User: The target is a cupin domain-containing protein from Pseudomonadota.

Target sequence: MKTQHLLSLAILALAVFPGHALETALTEPEHAGLPHAFNAGWNGKQTCEVLFEDENTRVGRCIFPPGVGHEKHYHNPHFGYVLEGGTLSITDHSGKREVTTRAGGTWSTSTVTIHEAVNTGQTTTSYLIVELRTPQKNP

Starting minibinder, 76 residues: MSKTIMDDRYDNYFFRTEIEEKTIKARIYKVTPDFDKDDPNEPYLVEQIIDKEKRLAYIKSIFLGKTTRAIIDISK

Structure prediction before any mutation:
């Protein structure tokens, strides 16, 4: 029979995104000038409250009664915790989707993200966000 | 009795969440060449501990060797 093990190791990885993060932009050039999540609101009203902030960490609580949302904004890398669950319609560059959350649920995002959201459910939803403010470097 | 570990590794950051009956512990790490997710002493940037019974979130933030802490009432 045949032995088809011609390529014992084809290591030419295609991971061609080393780009060299170059000089990571420590100050964030805005994605199209969008507000940060904790500065964006809904119909001229703030929907998030900053609860703690230091040099590298920012913690906010966002609260959305039925029909209230979060206008298009960006997030830094963060961890989220659902305080009150519900149904959010989330819109980003890929389109619109519906997300159902439950109190005690968690999520994380390790990149900058851009979206908007609206509570399409019948009850208030809210969550706690712990966010990195800027990339850290050890001296 | 049960403990669930959820990891998320994306770009230069590693997120670990440990979920137990009464607590949730979440940490954000910077991924470096020496990063070891299984080292109990691995340095992290941020830690959040949720106490579900007390409805408190304990935040620990570490920047350039300095630790800052906060306690947040999440009772609404």
């Amino acid at each position: 029979m045949k032995t088809q093990h011609l390529l014992s190791l084809a290591i030419l990885a295609l991971a061609v995104f080393p780009g060299h993060a170059l000089e990571t932009a420590l100050t964030e050039p805005e994605h199209a000038g969008l507000p940060h999540a904790f500065n964006a609101g809904w119909n001229g009203k703030q929907t998030c409250e900053v609860l703690f902030e230091d040099e590298n960490t920012r913690v906010g609580r966002c609260i959305f009664p039925p029909g209230v949302g979060h206008e298009k904004h960006y997030h830094n890398p963060h961890f989220g915790y659902v305080l009150e669950g519900g149904t959010l319609s989330i819109t980003d560059h890929s389109g619109k989707r519906e997300v159902t959350t439950r109190a005690g649920g968690t999520w994380s995002t390790s990149t900058v993200t851009i979206h908007e959201a609206v509570n399409t459910g019948q009850t208030t939803t809210s969550y706690l966000i712990v966010e990195l403010r800027t990339p850290q470097k050890n001296p | 009795m049960s403990k669930t570990i959820m990891d998320d590794r994306y770009d230069n950051y590693f997120f670990r969440t440990e979920i137990e009956e009464k607590t949730i512990k979440a940490r954000i790490y910077k991924v470096t060449p020496d990063f070891d997710k299984d080292d109990p002493n691995e340095p992290y940037l941020v830690e959040q501990i949720i106490d579900k019974e007390k409805r408190l979130a304990y935040i620990k933030s570490i920047f350039l060797g300095k630790t800052t802490r906060a306690i947040i009432d999440i009772s609404k």

What site does the binder cover?

Model: It covers a face of target strands with hydrophobic and aromatic residues, including Phe52, Val59, Phe79, Tyr81 and Leu132, along with polar loops around Asn56 and Ser110. All structures and outcomes here are computed, and would need experiments to confirm them.

User: With the start as the incumbent, the best design so far, how does M6L+I24W fare?

Model: It ranks lower. Binder Met6 only grazes target Thr106, and Leu6 has no lasting contact. Binder Ile24 rests on target Tyr81, while the larger Trp24 also reaches Phe79 and Thr106, but binder Phe15 loses target His78. The indole may disturb nearby packing, though neither mutation is tested alone.

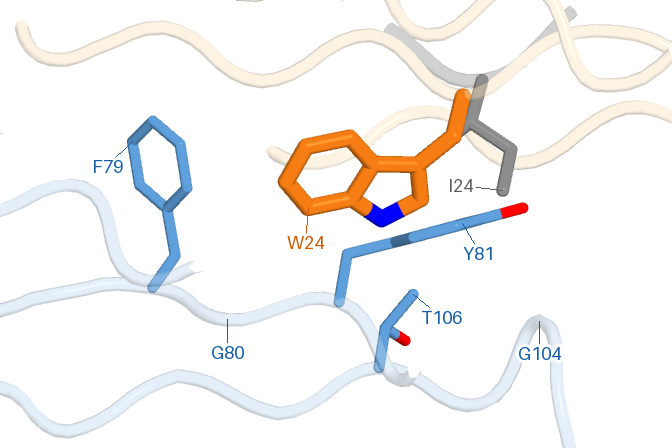
I24W near target Phe79, Tyr81 and Thr106, with the old side chain gray, the new one orange and target residues blue. In every panel, a dashed line is a polar contact in that particular model; the text counts only contacts that most of the models share.

User: What about A70V?

Model: This variant ranks lower too. Either side chain sits against target Phe52 from the binder's sixth strand, but with valine, binder Ile59 loses its contact with that ring. A branched residue may crowd a spot that alanine shares easily.

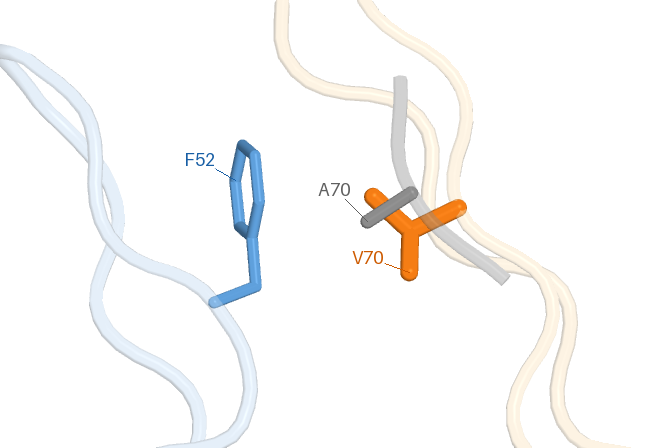
A70V beside target Phe52.

User: And Y13S?

Model: It ranks far lower. Tyr13, on the binder's second strand, lies against target Leu132. Serine probably cannot cover that hydrophobic surface, but the variant has no reliable predicted placement, so its contacts are unknown.

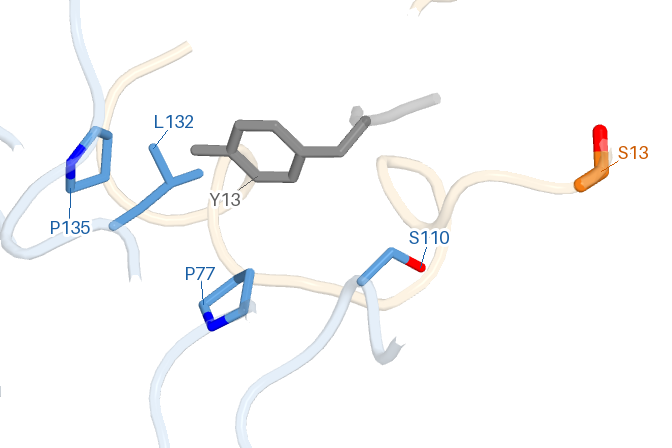
Y13S overlaid on the earlier pose, with target Pro77, Ser110, Leu132 and Pro135.

User: How does A57W+D73E do?

Model: The pair ranks far lower. Binder Ala57 just reaches target Leu128, and binder Asp73 hydrogen-bonds through its backbone to target Arg61. The variant cannot be placed with confidence. Tryptophan may be too bulky here, but its effect cannot be separated from the glutamate's.

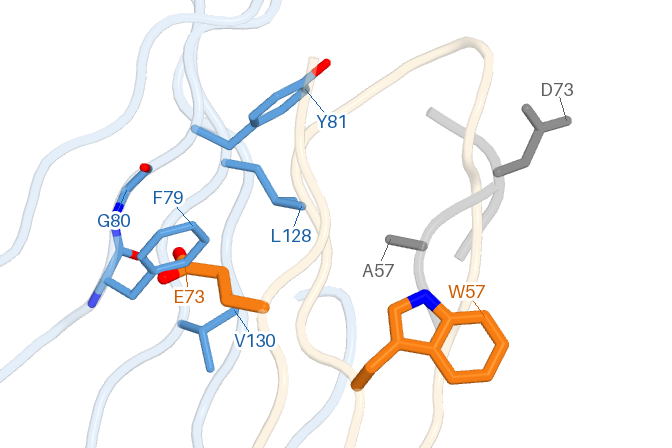
A57W+D73E overlaid on the earlier pose, with target Phe79, Tyr81, Leu128 and Val130.

User: What does I74L do?

Model: It ranks higher and becomes the incumbent. Both isomers nestle against target Tyr81 and Leu83 from the binder's terminal loop, and elsewhere binder Asp8 gains packing with target Ser110. Leucine's shape may suit this hydrophobic patch better, though the unchanged local partners leave the reason unclear.

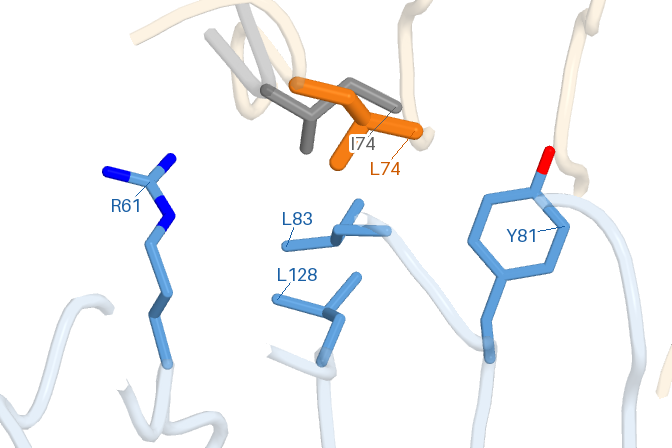
I74L among target Arg61, Tyr81, Leu83 and Leu128.

User: What happens with T17K on that design?

Model: The variant ranks far lower. Thr17, on the binder's second strand, brushes target Phe79, whereas lysine finds no stable partner. The binder shifts, and its Asp8 and Tyr10 lose contacts with target Ser110. A long, charged side chain seems poorly suited beside this aromatic surface.

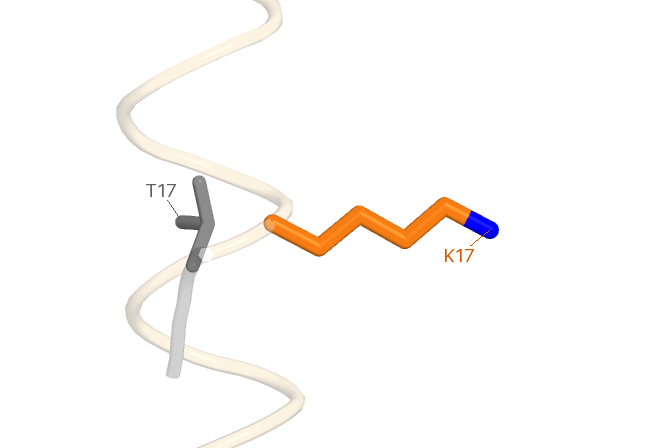
T17K with the old binder overlaid on the new pose and no target residue near enough to draw.

User: And F15G?

Model: That also ranks far lower. Binder Phe15, on the same strand, spans target Pro77, Phe79 and Ser110, and glycine keeps none of them. The binder moves, separating its Tyr10 from target Ser110 and Thr111, and its Tyr13 from target Leu132. Removing the ring probably costs an anchor, and glycine may also loosen the strand.

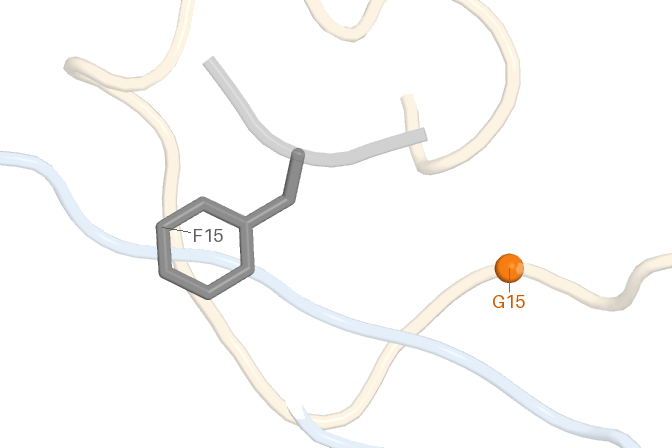
F15G with the old binder overlaid on the new pose and no target residue within drawing range.

User: How does V46M compare?

Model: It ranks about level, so Val46 stays. From the binder's fourth strand, valine meets target Thr57, while methionine extends to Phe79, Val130 and Glu131 as well. The wider reach brings no clear benefit, perhaps because ordering a flexible side chain has a cost.

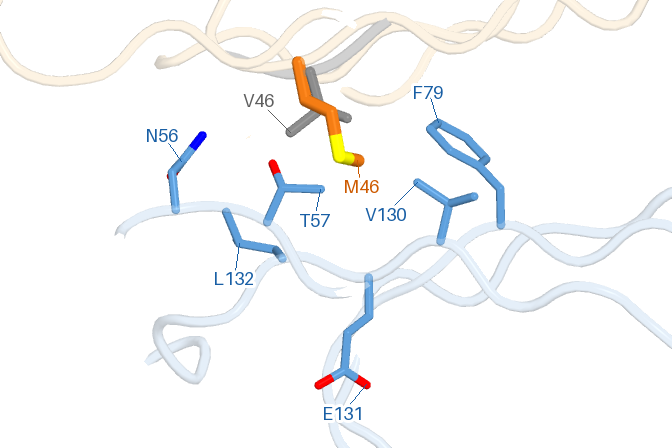
V46M with target Thr57, Phe79, Val130 and Glu131.

User: What about Q48V?

Model: This one ranks higher and joins I74L in the incumbent. Gln48, also on the binder's fourth strand, touches target Val130, while valine engages both Val130 and Phe79. A compact, nonpolar strand former plausibly suits that patch better than an amide. Binder Phe15 also trades target Phe79 for Ser108 and Thr109, and binder Tyr10 gains a backbone hydrogen bond to target Ser110.

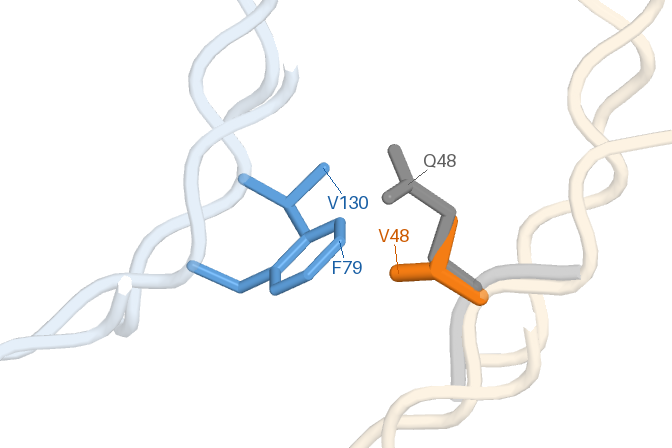
Q48V with target Phe79 and Val130, the old binder overlaid on the new pose.

User: How does V46M+T68R fare?

Model: It ranks far lower. Binder Met46 keeps target Thr57 and adds Val130. Binder Arg68 retains threonine's contact with target Phe52 and forms a salt bridge to Glu55. However, binder Tyr10 loses its bond to target Ser110, and binder Phe15 loses target His78 and Ser108. The earlier neutral V46M casts suspicion on arginine, but methionine now neighbors binder Val48, so the cause stays uncertain.

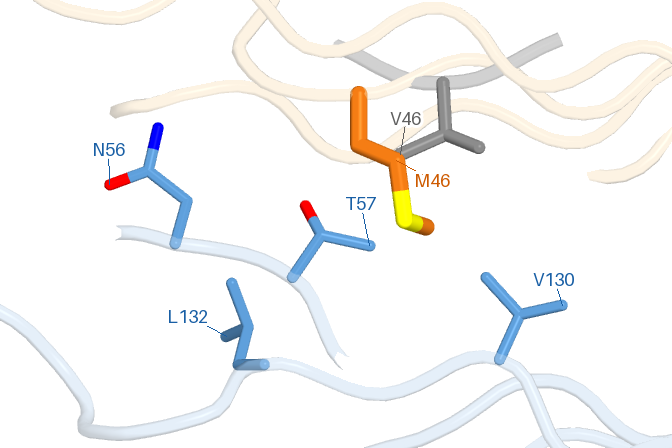
V46M with target Asn56, Thr57, Val130 and Leu132.

User: And N12D?

Model: The ranking hardly moves, and the incumbent stays. Asn12, in a binder loop, only skims target Lys137. Aspartate makes no persistent contact, so the opposite charges yield no steady salt bridge.

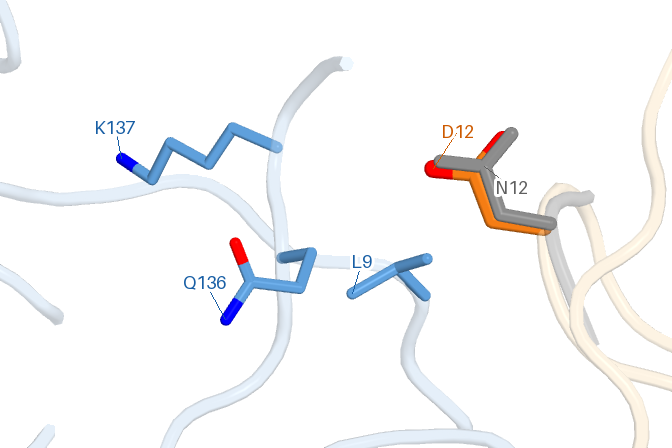
N12D near target Leu9, Gln136 and Lys137.

User: What does F63G do?

Model: It ranks about the same and is not kept. Phe63, on the binder's fifth strand, lies along target Glu55 and Asn56. Glycine scarcely reaches Asn56, and binder Leu45 and Ser61 lose hydrogen bonds to that residue. An aromatic ring apparently adds little against this polar loop.

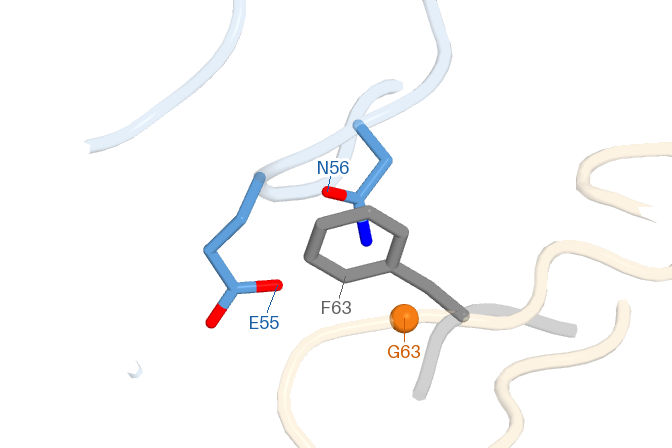
F63G beside target Glu55 and Asn56.

User: How about M6K+Y10S?

Model: The pair ranks higher, and both mutations enter the incumbent. On the binder's first strand, Met6 has no stable partner, whereas Lys6 hydrogen-bonds to the backbone and side chain of target Thr106. In the following loop, binder Ser10 gives up tyrosine's contact with target Thr111 but keeps those with Ser110 and adds a hydrogen bond to its backbone. Polar groups seem to suit this edge, though neither mutation can be credited alone.

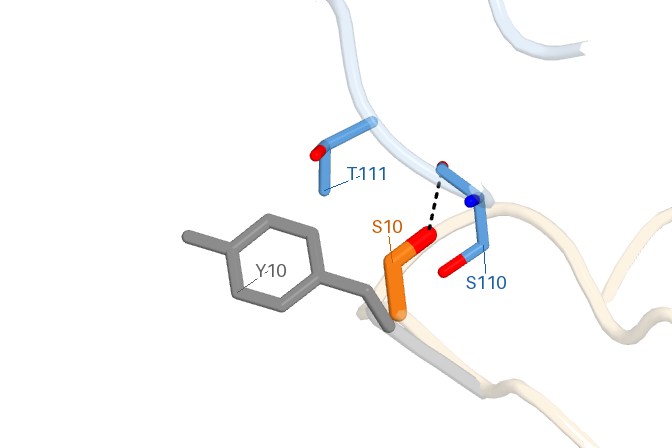
Y10S beside target Ser110 and Thr111.

User: What happens with F15L?

Model: It ranks level with the incumbent, which keeps Phe15. Leucine retains target His78, Ser108, Thr109 and Ser110, while losing Pro77 and Phe79. Set beside the glycine variant, this suggests that hydrophobic bulk matters more here than aromaticity.

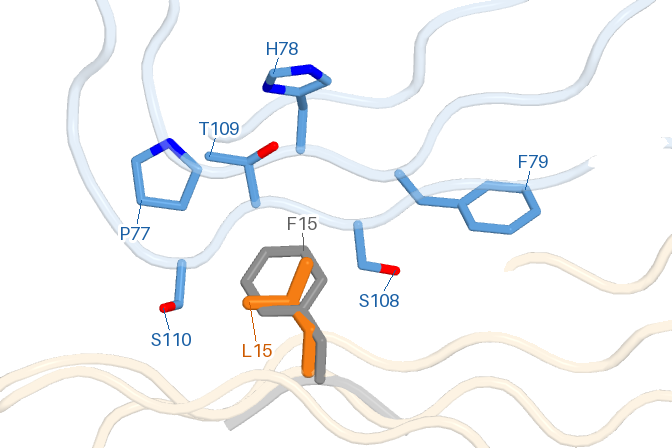
F15L with target Pro77, His78, Phe79 and Ser108 through Ser110.

User: And R9K+F63G?

Model: There is little change in rank, and neither is carried forward. At binder position 9, arginine and lysine both just graze target Ser110. Removing the binder's Phe63 ring reduces its packing with target Glu55, Asn56 and Gln136 to a faint touch on Asn56, again suggesting that it is dispensable.

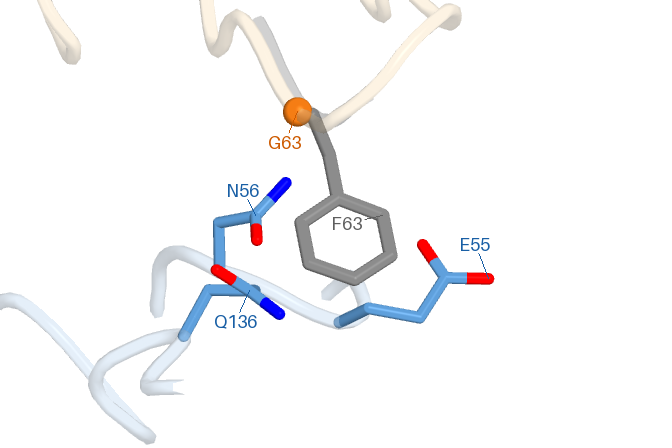
F63G with target Glu55, Asn56 and Gln136.

User: How does D8E compare?

Model: It is roughly a tie, so Asp8 remains on the binder's first strand. Both acids touch target Ser108 and hydrogen-bond to the backbone and side chain of Ser110. The longer glutamate adds packing against target Thr109 and Ser110, but binder Ser10 loses the bond from its own backbone to Ser110, possibly offsetting that.

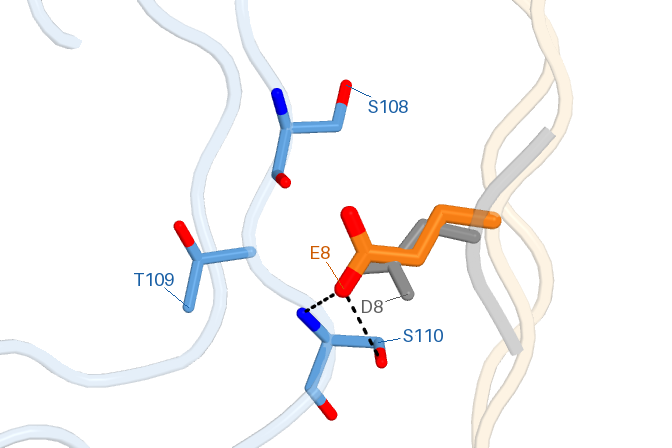
D8E beside target Ser108, Thr109 and Ser110.

User: What about D73V?

Model: The variant ranks about the same, leaving the incumbent in place. Binder Asp73's backbone hydrogen bond to target Arg61 gives way to a glancing contact. Neither that bond nor the negative charge appears essential.

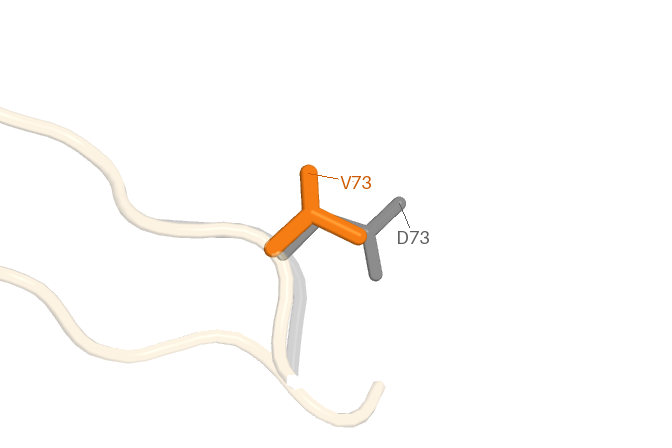
D73V, with no target residue close enough to show.

User: And D8S?

Model: Its rank is essentially unchanged, so it is not adopted. Binder Ser8 still touches target Ser108 and hydrogen-bonds to the Ser110 side chain, but lacks aspartate's bond to the Ser110 backbone. A small polar residue seems sufficient.

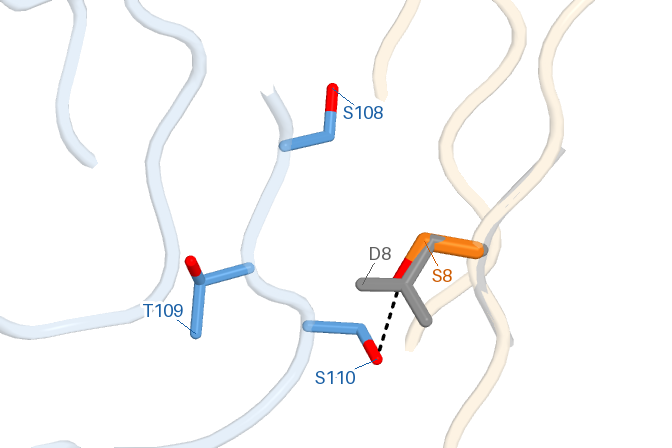
D8S with target Ser108, Thr109 and Ser110.

User: Which design is best overall?

Model: The incumbent carrying M6K+Y10S+Q48V+I74L, which ranks far higher than the start and has a confidently predicted interface.

Its sequence: MSKTIKDDRSDNYFFRTEIEEKTIKARIYKVTPDFDKDDPNEPYLVEVIIDKEKRLAYIKSIFLGKTTRAIIDLSK

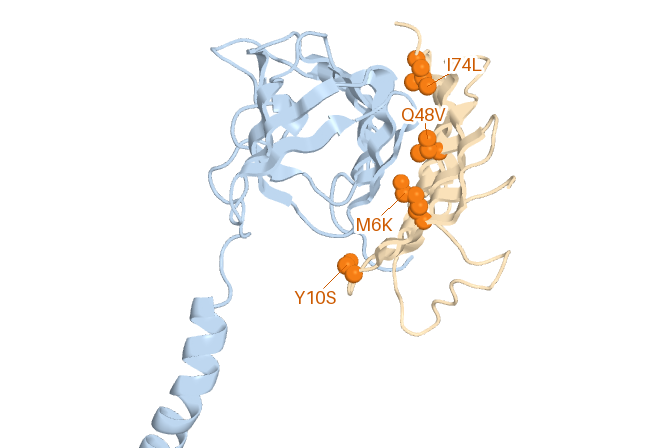
The whole final complex, with the target pale blue, the binder pale orange and the side chains of M6K+Y10S+Q48V+I74L as orange spheres.

User: What does this target want from a binder?

Model: The predictions favor well-fitted nonpolar side chains across the target's strands: binder Val48 against target Phe79 and Val130, and binder Leu74 against target Tyr81, Leu83 and Leu128. Binder positions 13 and 15 appear to be anchors needing bulk, with Tyr13 covering target Pro77 and Leu132, and phenylalanine or leucine at 15 beside target His78.

Along the target's edge from Thr106 to Ser110, they favor hydrogen-bonding partners: binder Lys6 and Ser10 as a pair, with aspartate, glutamate or serine at 8. Binder Ser61 bonds to target Asp54, Asn56 and Thr57, though no variant replaces it. Binder positions 9, 12, 63 and 73 each tolerate a substitution.

The predictions argue against stripping the binder's side chains at 13 or 15, placing lysine at 17, or enlarging Ala70 to valine. Tryptophan at 24 or 57 and arginine at 68 are suspect, though each appears only in a pair. Extra contacts, even a salt bridge, do not ensure stronger predicted binding, so judge each side chain by its fit and by what its neighbors keep.